# Nanobody substitutions against a DUF4296 domain-containing protein

The nanobody covered a mostly helical surface of a DUF4296 domain-containing protein from Flammeovirga, where alanine, valine, leucine and isoleucine side chains lay among polar and charged ones. Every structure and binding effect described here was predicted by computer, and none was measured.

Target sequence: MKRILNVLALGLILVSCAPKQQAEAPADLLSKDIVINVLIDLYKAEATVSTQHLPKDEAMNAYIALQDNIYTKNNVDSAAFNKSYNFYLKNRVEEAAEIQKTVVERLKEEKEELSKNQTNNGLIEE

Starting nanobody: QLQLVESGGGLVQAGGSLRLSCTASGSNYVMGWFRQGPGKEREFVAVISGSGYKRYYVDSVKGRFTISRDNAKNTLYLQMNSLKSEDTAVYYCAATDLESDEVWLYWGKGTRVTVSS

Predicted complex (target, then binder):
């Protein structure tokens, strides 16, 4: 009886307790939309470089130079992007999941659009 | 449609220096230098980001060659010092575009560098 009451009381305490303090967002946190746009560009650049079977040093150096252009295009730097993305991953699990889901969905949409164009051209060739 | 025009090639003695230029008709591209020596395949030499902050070199030219750019003039440079006979090649300027399916979409016609012993 008392042990069951202690478990229920502990359960009520856990339910009634406010969640532990969330880490405060840094004042310079990049928005989810900016992080998503940068991630999409980074994945596309990586895919482009890796599919061309370039020499290893050329591929790596080209990709790093493209990363710098991606950050400049989005008006961010690599430190701000990395800090913001890591903050979401560590401290905002639901938002991090939304970021990842949106990135995958937008990359899939772009790939499907390309495949529709290739299928139309491929119907002529087959 | 980006146009690339190289200049500054010539004949130079081993140990000498030469500066190549590449004038572009647009800005903000990742740009690079490539070369093709006699009887060899084209090889990567150096790359620079649009901002100029990221610069990388093939190992054989590190410490001797410097890639740079002047974005006000849309001009890419390759400063080549301590030249060796194996640096003899046609040098090509190349550029990327983030929206391209090819890493090196745009190419110049090349400028010849001959390093004599």
């Amino acid at each position: 009886m008392k042990r069951i009451l202690n478990v229920l009381a502990l359960g009520l305490i856990l339910v009634s307790c406010a969640p532990k303090q969330q880490a405060e967002a840094p004042a310079d946190l990049l928005s989810k939309d900016i992080v998503i746009n940068v991630l999409i560009d980074l994945y596309k650049a990586e895919a482009t470089v890796s599919t061309q079977h370039l020499p290893k040093d050329e591929a790596m150096n080209a990709y790093i130079a493209l990363q710098d252009n991606i950050y400049t295009k989005n008006n961010v730097d690599s430190a701000a992007f990395n800090k913001s993305y890591n903050f979401y991953l560590k401290n905002r699990v639901e938002e991090a999941a939304e970021i990842q889901k949106t990135v995958v969905e937008r990359l899939k949409e772009e790939k499907e659009e390309l495949s529709k164009n290739q299928t139309n051209n491929g119907l002529i060739e087959e | 449609q980006l146009q690339l025009v190289e200049s500054g090639g010539g004949l130079v003695q081993a140990g000498g220096s030469l500066r190549l230029s590449c004038t572009a008709s647009g800005s903000n591209y990742v740009m690079g230098w490539f070369r093709q020596g006699p009887g060899k395949e084209r090889e990567f030499v150096a790359v620079i980001s649009g901002s100029g902050y990221k610069r990388y070199y093939v190992d054989s030219v590190k410490g001797r060659f410097t890639i740079s750019r002047d974005n006000a003039k849309n001009t890419l440079y390759l400063q080549m010092n301590s030249l060796k006979s194996e640096d003899t090649a046609v040098y090509y300027c190349a550029a990327t575009d983030l929206e391209s399916d090819e890493v090196w979409l745009y190419w110049g016609k090349g400028t010849r560098v001959t390093v004599s012993s």

Numbering is sequential along each chain and follows no antibody scheme. Each candidate was made from the running best, initially the starting nanobody, and compared with it.

## S49→I

The S49→I candidate ranked lower than the start and was set aside. At the beginning of CDR2, serine had rested against target A65 and D68 and hydrogen-bonded to D68. Isoleucine has more bulk and no hydroxyl, which probably suited that carboxylate poorly, although the candidate could not be placed reliably on the target.

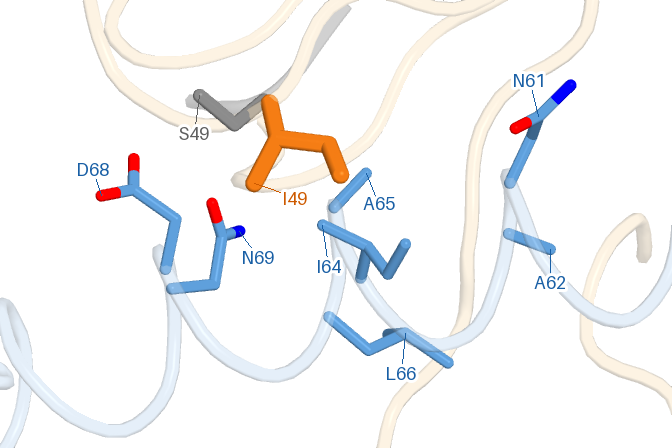
S49→I laid onto the earlier pose near target A65, D68 and N69, with the old side chain gray, the new one orange and target residues blue. Throughout, dashed lines are the polar contacts of just the one model drawn; the text follows the consensus of the predictions, so the two can differ.

## Y53→R

With Y53→R, the nanobody was predicted to bind more tightly, and this became the running best. The CDR2 tyrosine had only grazed target D68. Arginine lay against D68, formed a salt bridge with it and hydrogen-bonded to target T72. A long, positively charged side chain appeared to complement this acidic, polar spot.

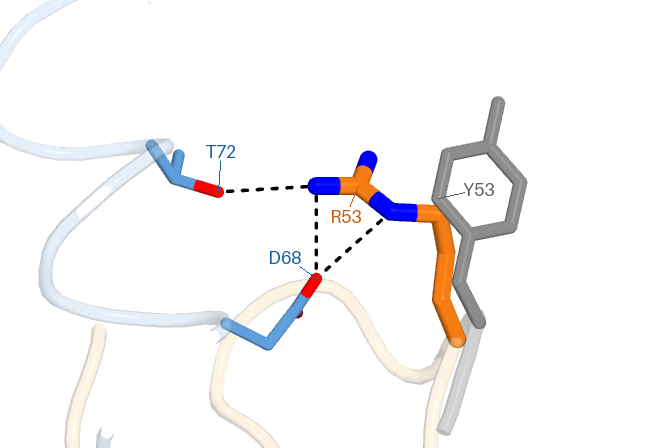
Y53→R with target D68 and T72.

## L98→E

L98→E ranked far lower and was dropped. Leucine, in CDR3, had made nonpolar contacts with target L66 and I70. No dependable binding arrangement emerged for glutamate, plausibly because burying a charge against those side chains is costly.

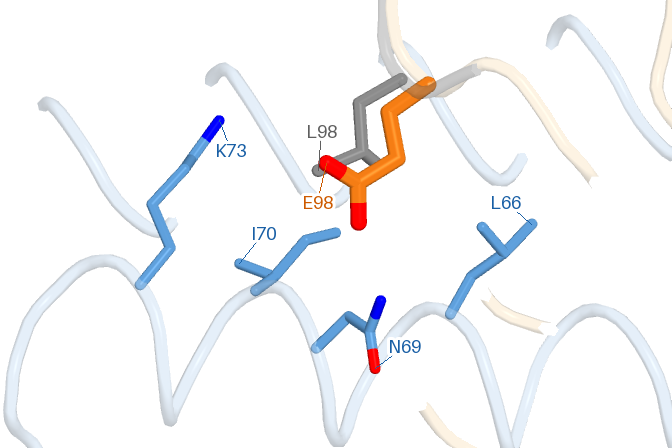
L98→E with target L66, N69, I70 and K73.

## V103→A

Predicted binding was much weaker with V103→A, so valine stayed. This CDR3 residue had nestled among target T48, V49, Q52 and L54. The alanine complex was too uncertain to interpret, but a lone methyl group would probably have left that space underfilled.

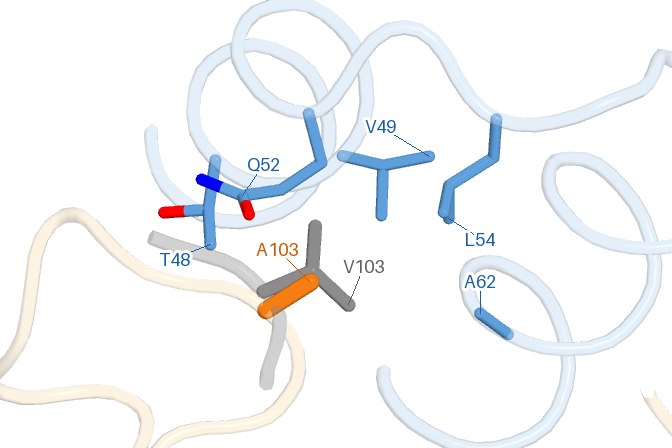
V103→A among target T48, V49, Q52 and L54.

## G50→D

The candidate carrying G50→D ranked far below the running best and was discarded. In CDR2, glycine had made a backbone hydrogen bond to target N69. Aspartate gave no trustworthy pose. It may have crowded a close approach while bringing negative charge near target D68.

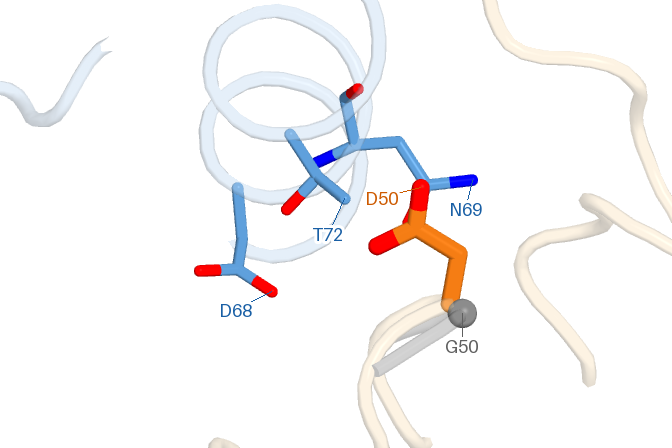
G50→D superimposed on the earlier pose, beside target D68, N69 and T72.

## D101→P

D101→P left the ranking about the same and was not carried forward. Aspartate and proline both made a backbone hydrogen bond to target Q52. The contact at this CDR3 position did not seem to need a particular side chain, which could explain why such different residues fared alike.

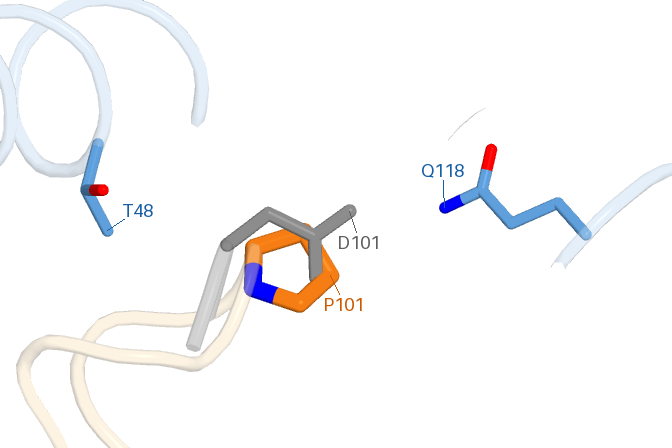
D101→P with target T48 and Q118.

## T96→W

T96→W ranked higher and joined R53 in the running best. Threonine, early in CDR3, had touched only target L66. Tryptophan kept that contact and also reached target T48, V49 and A62, while binder W104 gained a contact with A62. The broad indole ring probably filled a largely nonpolar space that threonine had left open.

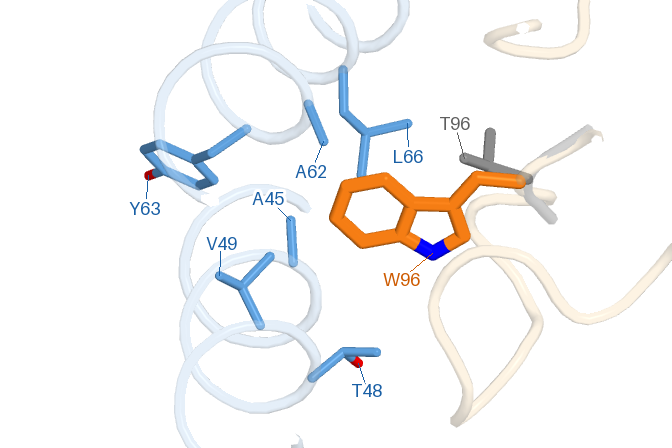
T96→W among target T48, V49, A62 and L66.

## G50→L

The G50→L candidate was predicted to bind more weakly, and glycine was retained. Leucine preserved the backbone hydrogen bond to target N69, but binder N28 lost its own bond to that residue. New contacts from binder K54 to target I64 and from binder L98 to target A45 apparently did not compensate. Together with the aspartate result, this suggested that a side chain at position 50 disturbed the fit around N69 even when uncharged.

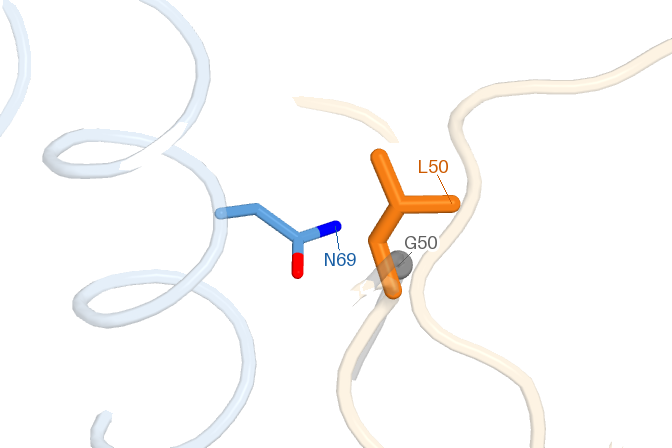
G50→L beside target N69.

## N28→T

With N28→T, the nanobody ranked much lower, leaving the running best unchanged. The CDR1 asparagine had made a backbone hydrogen bond to target N69, and the threonine candidate had no well-defined placement. A backbone contact alone did not explain so large a drop. Threonine's branching close to the main chain may have altered the loop's shape.

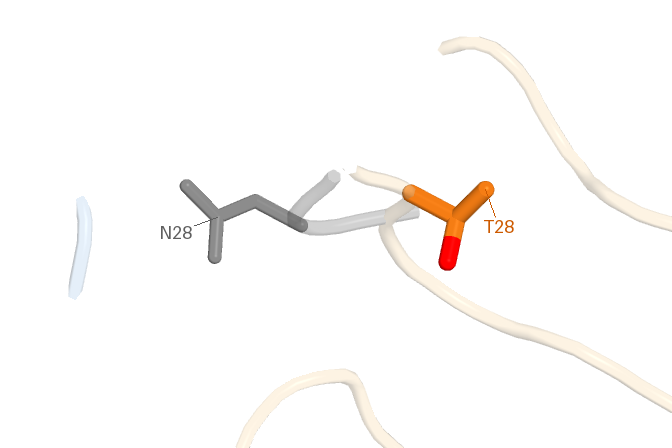
N28→T, with no target residue near enough to be drawn.

## W104→A

W104→A was predicted to bind far more weakly and was not kept. This CDR3 tryptophan had hydrogen-bonded to target E58 and leaned on target A62. The alanine candidate's contacts could not be established, but losing both the indole's hydrogen-bond donor and its wide nonpolar face was a likely cause.

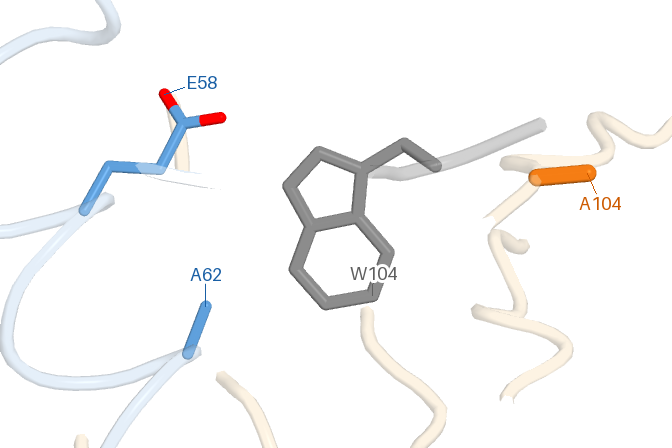
W104→A overlaid on the earlier pose, with target E58 and A62.

## V30→M

A much lower ranking followed V30→M, so valine remained. From CDR1, it had sat against target A65, L66 and N69. Methionine yielded no convincing complex. Since both residues are hydrophobic, the likelier problem was shape, with the longer side chain fitting poorly against the helix.

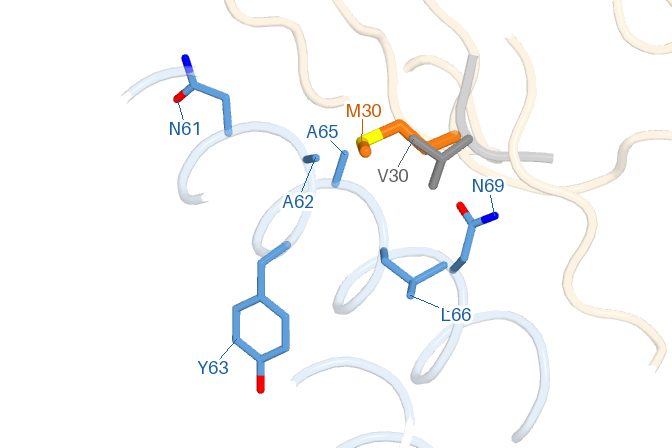
V30→M placed on the earlier pose, near target A65, L66 and N69.

## W96→L

The W96→L candidate ranked far lower and was rejected. Tryptophan had spanned target T48, V49, A62 and L66, whereas leucine left the nanobody's position uncertain. A smaller aliphatic side chain presumably could not cover the same surface, despite being nonpolar.

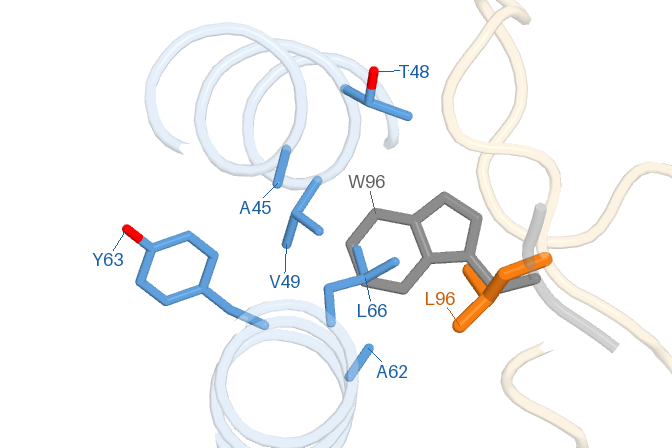
W96→L with target T48, V49, A62 and L66.

## W96→I

For W96→I, predicted binding was far weaker, and tryptophan stayed. No reliable model showed what became of the contacts with target T48, V49, A62 and L66. Isoleucine is the same size as leucine but branches differently, so their similar results pointed to a shared lack of reach and flat surface.

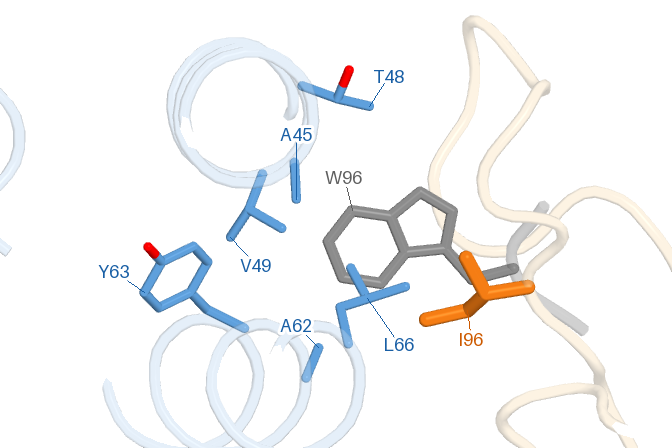
W96→I with target T48, V49, A62 and L66.

## Y56→R

Y56→R was predicted to bind more tightly and was carried forward with R53 and W96. Just past CDR2, tyrosine had lain against target N61 and I64. Arginine maintained both contacts and added a hydrogen bond to N61. Nearby, binder F44 gained a contact with target N61, and binder V47 with target A65. Arginine's long stem and polar tip probably suited this pairing of a nonpolar side chain and an amide.

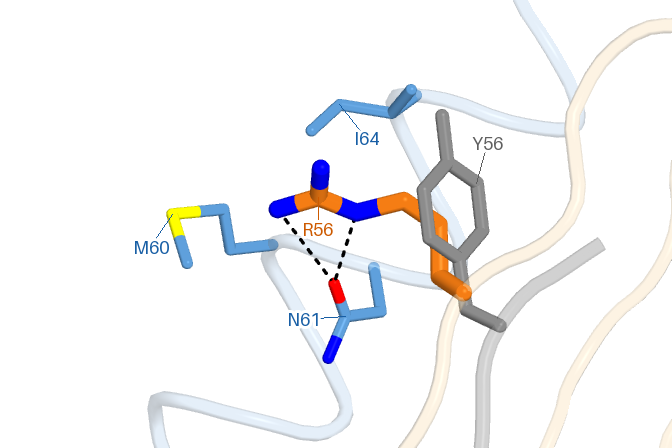
Y56→R with target M60, N61 and I64.

## W96→Y

W96→Y ranked lower than the running best and was not adopted. Tyrosine still met target T48 and L66 but lost tryptophan's contacts with V49 and A62. Binder W104 also parted from target A62, while binder K54 picked up target I64. The smaller aromatic ring seemed to fill only part of the space that the indole had occupied.

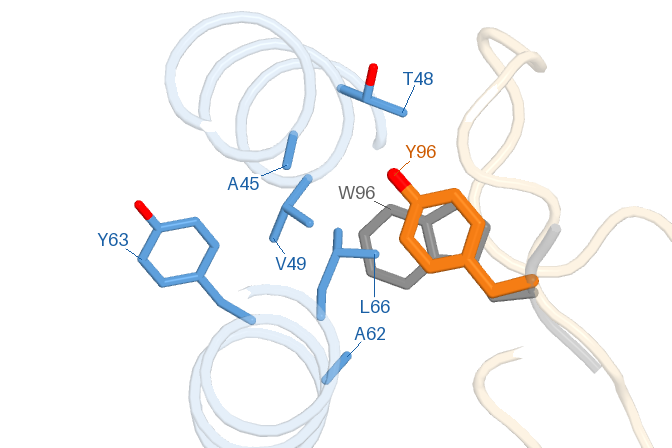
W96→Y with target T48, V49, A62 and L66.

## R56→S

The R56→S candidate ranked far lower, so arginine was retained. Serine still touched target N61 and hydrogen-bonded to it, but no longer reached target I64. Because tyrosine and arginine had both contacted I64, reach to this nonpolar residue probably mattered, and the hydrogen bond alone appeared insufficient.

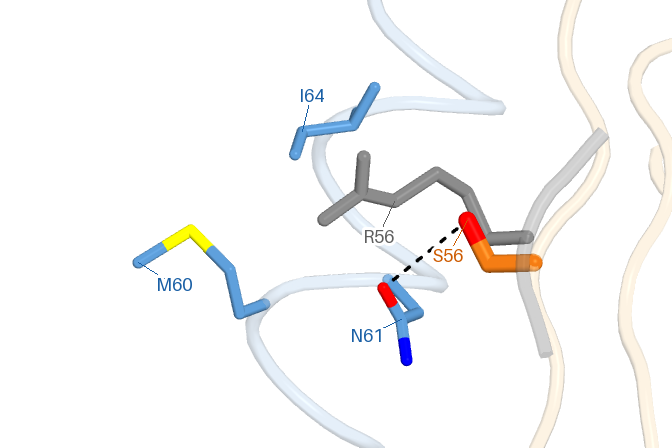
R56→S with target M60, N61 and I64.

## Y53→R + Y56→R + T96→W

The best design overall carried Y53→R + Y56→R + T96→W. It ranked far higher than the start, and its interface was predicted with moderate confidence.

Final nanobody: QLQLVESGGGLVQAGGSLRLSCTASGSNYVMGWFRQGPGKEREFVAVISGSGRKRRYVDSVKGRFTISRDNAKNTLYLQMNSLKSEDTAVYYCAAWDLESDEVWLYWGKGTRVTVSS

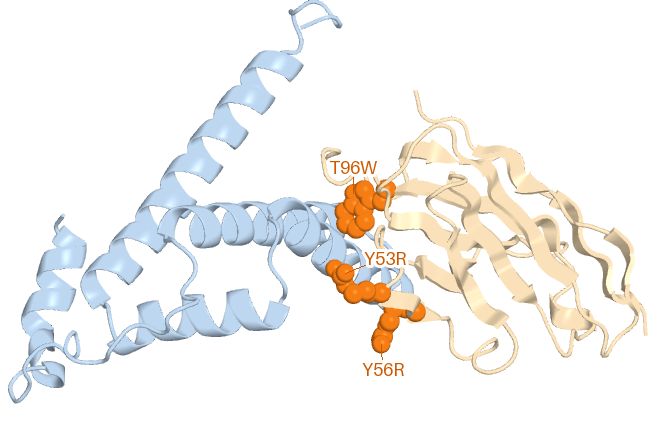
The whole final complex, with the target pale blue, the binder pale orange and the side chains of Y53→R + Y56→R + T96→W as orange spheres.

## What the target wanted from a binder

On the target's largely nonpolar patch, the predictions favored well-fitted hydrophobic side chains from CDR3. Binder W96 covered target T48, V49, A62 and L66, and tryptophan outranked every alternative tried there. Beside it, binder L98 met target L66, I70 and K73, binder V103 filled the space by target V49 and L54, and binder W104 combined contact with target A62 and a hydrogen bond to target E58.

Along the target helix from N61 to T72, the predictions favored long hydrogen-bond donors at two sites: binder R53 for target D68 and T72, and binder R56 for target N61, with enough length to lie against I64. Around target A65, D68 and N69, they favored compact binder residues, namely valine at 30, serine at 49 and glycine at 50, along with asparagine at 28. Binder position 101, which made a backbone contact, accepted either aspartate or proline.

The binder substitutions to avoid, by these predictions, were added bulk at 30, 49 or 50, negative charge at 50 or 98, threonine at 28, and smaller side chains at 56, 96, 103 or 104.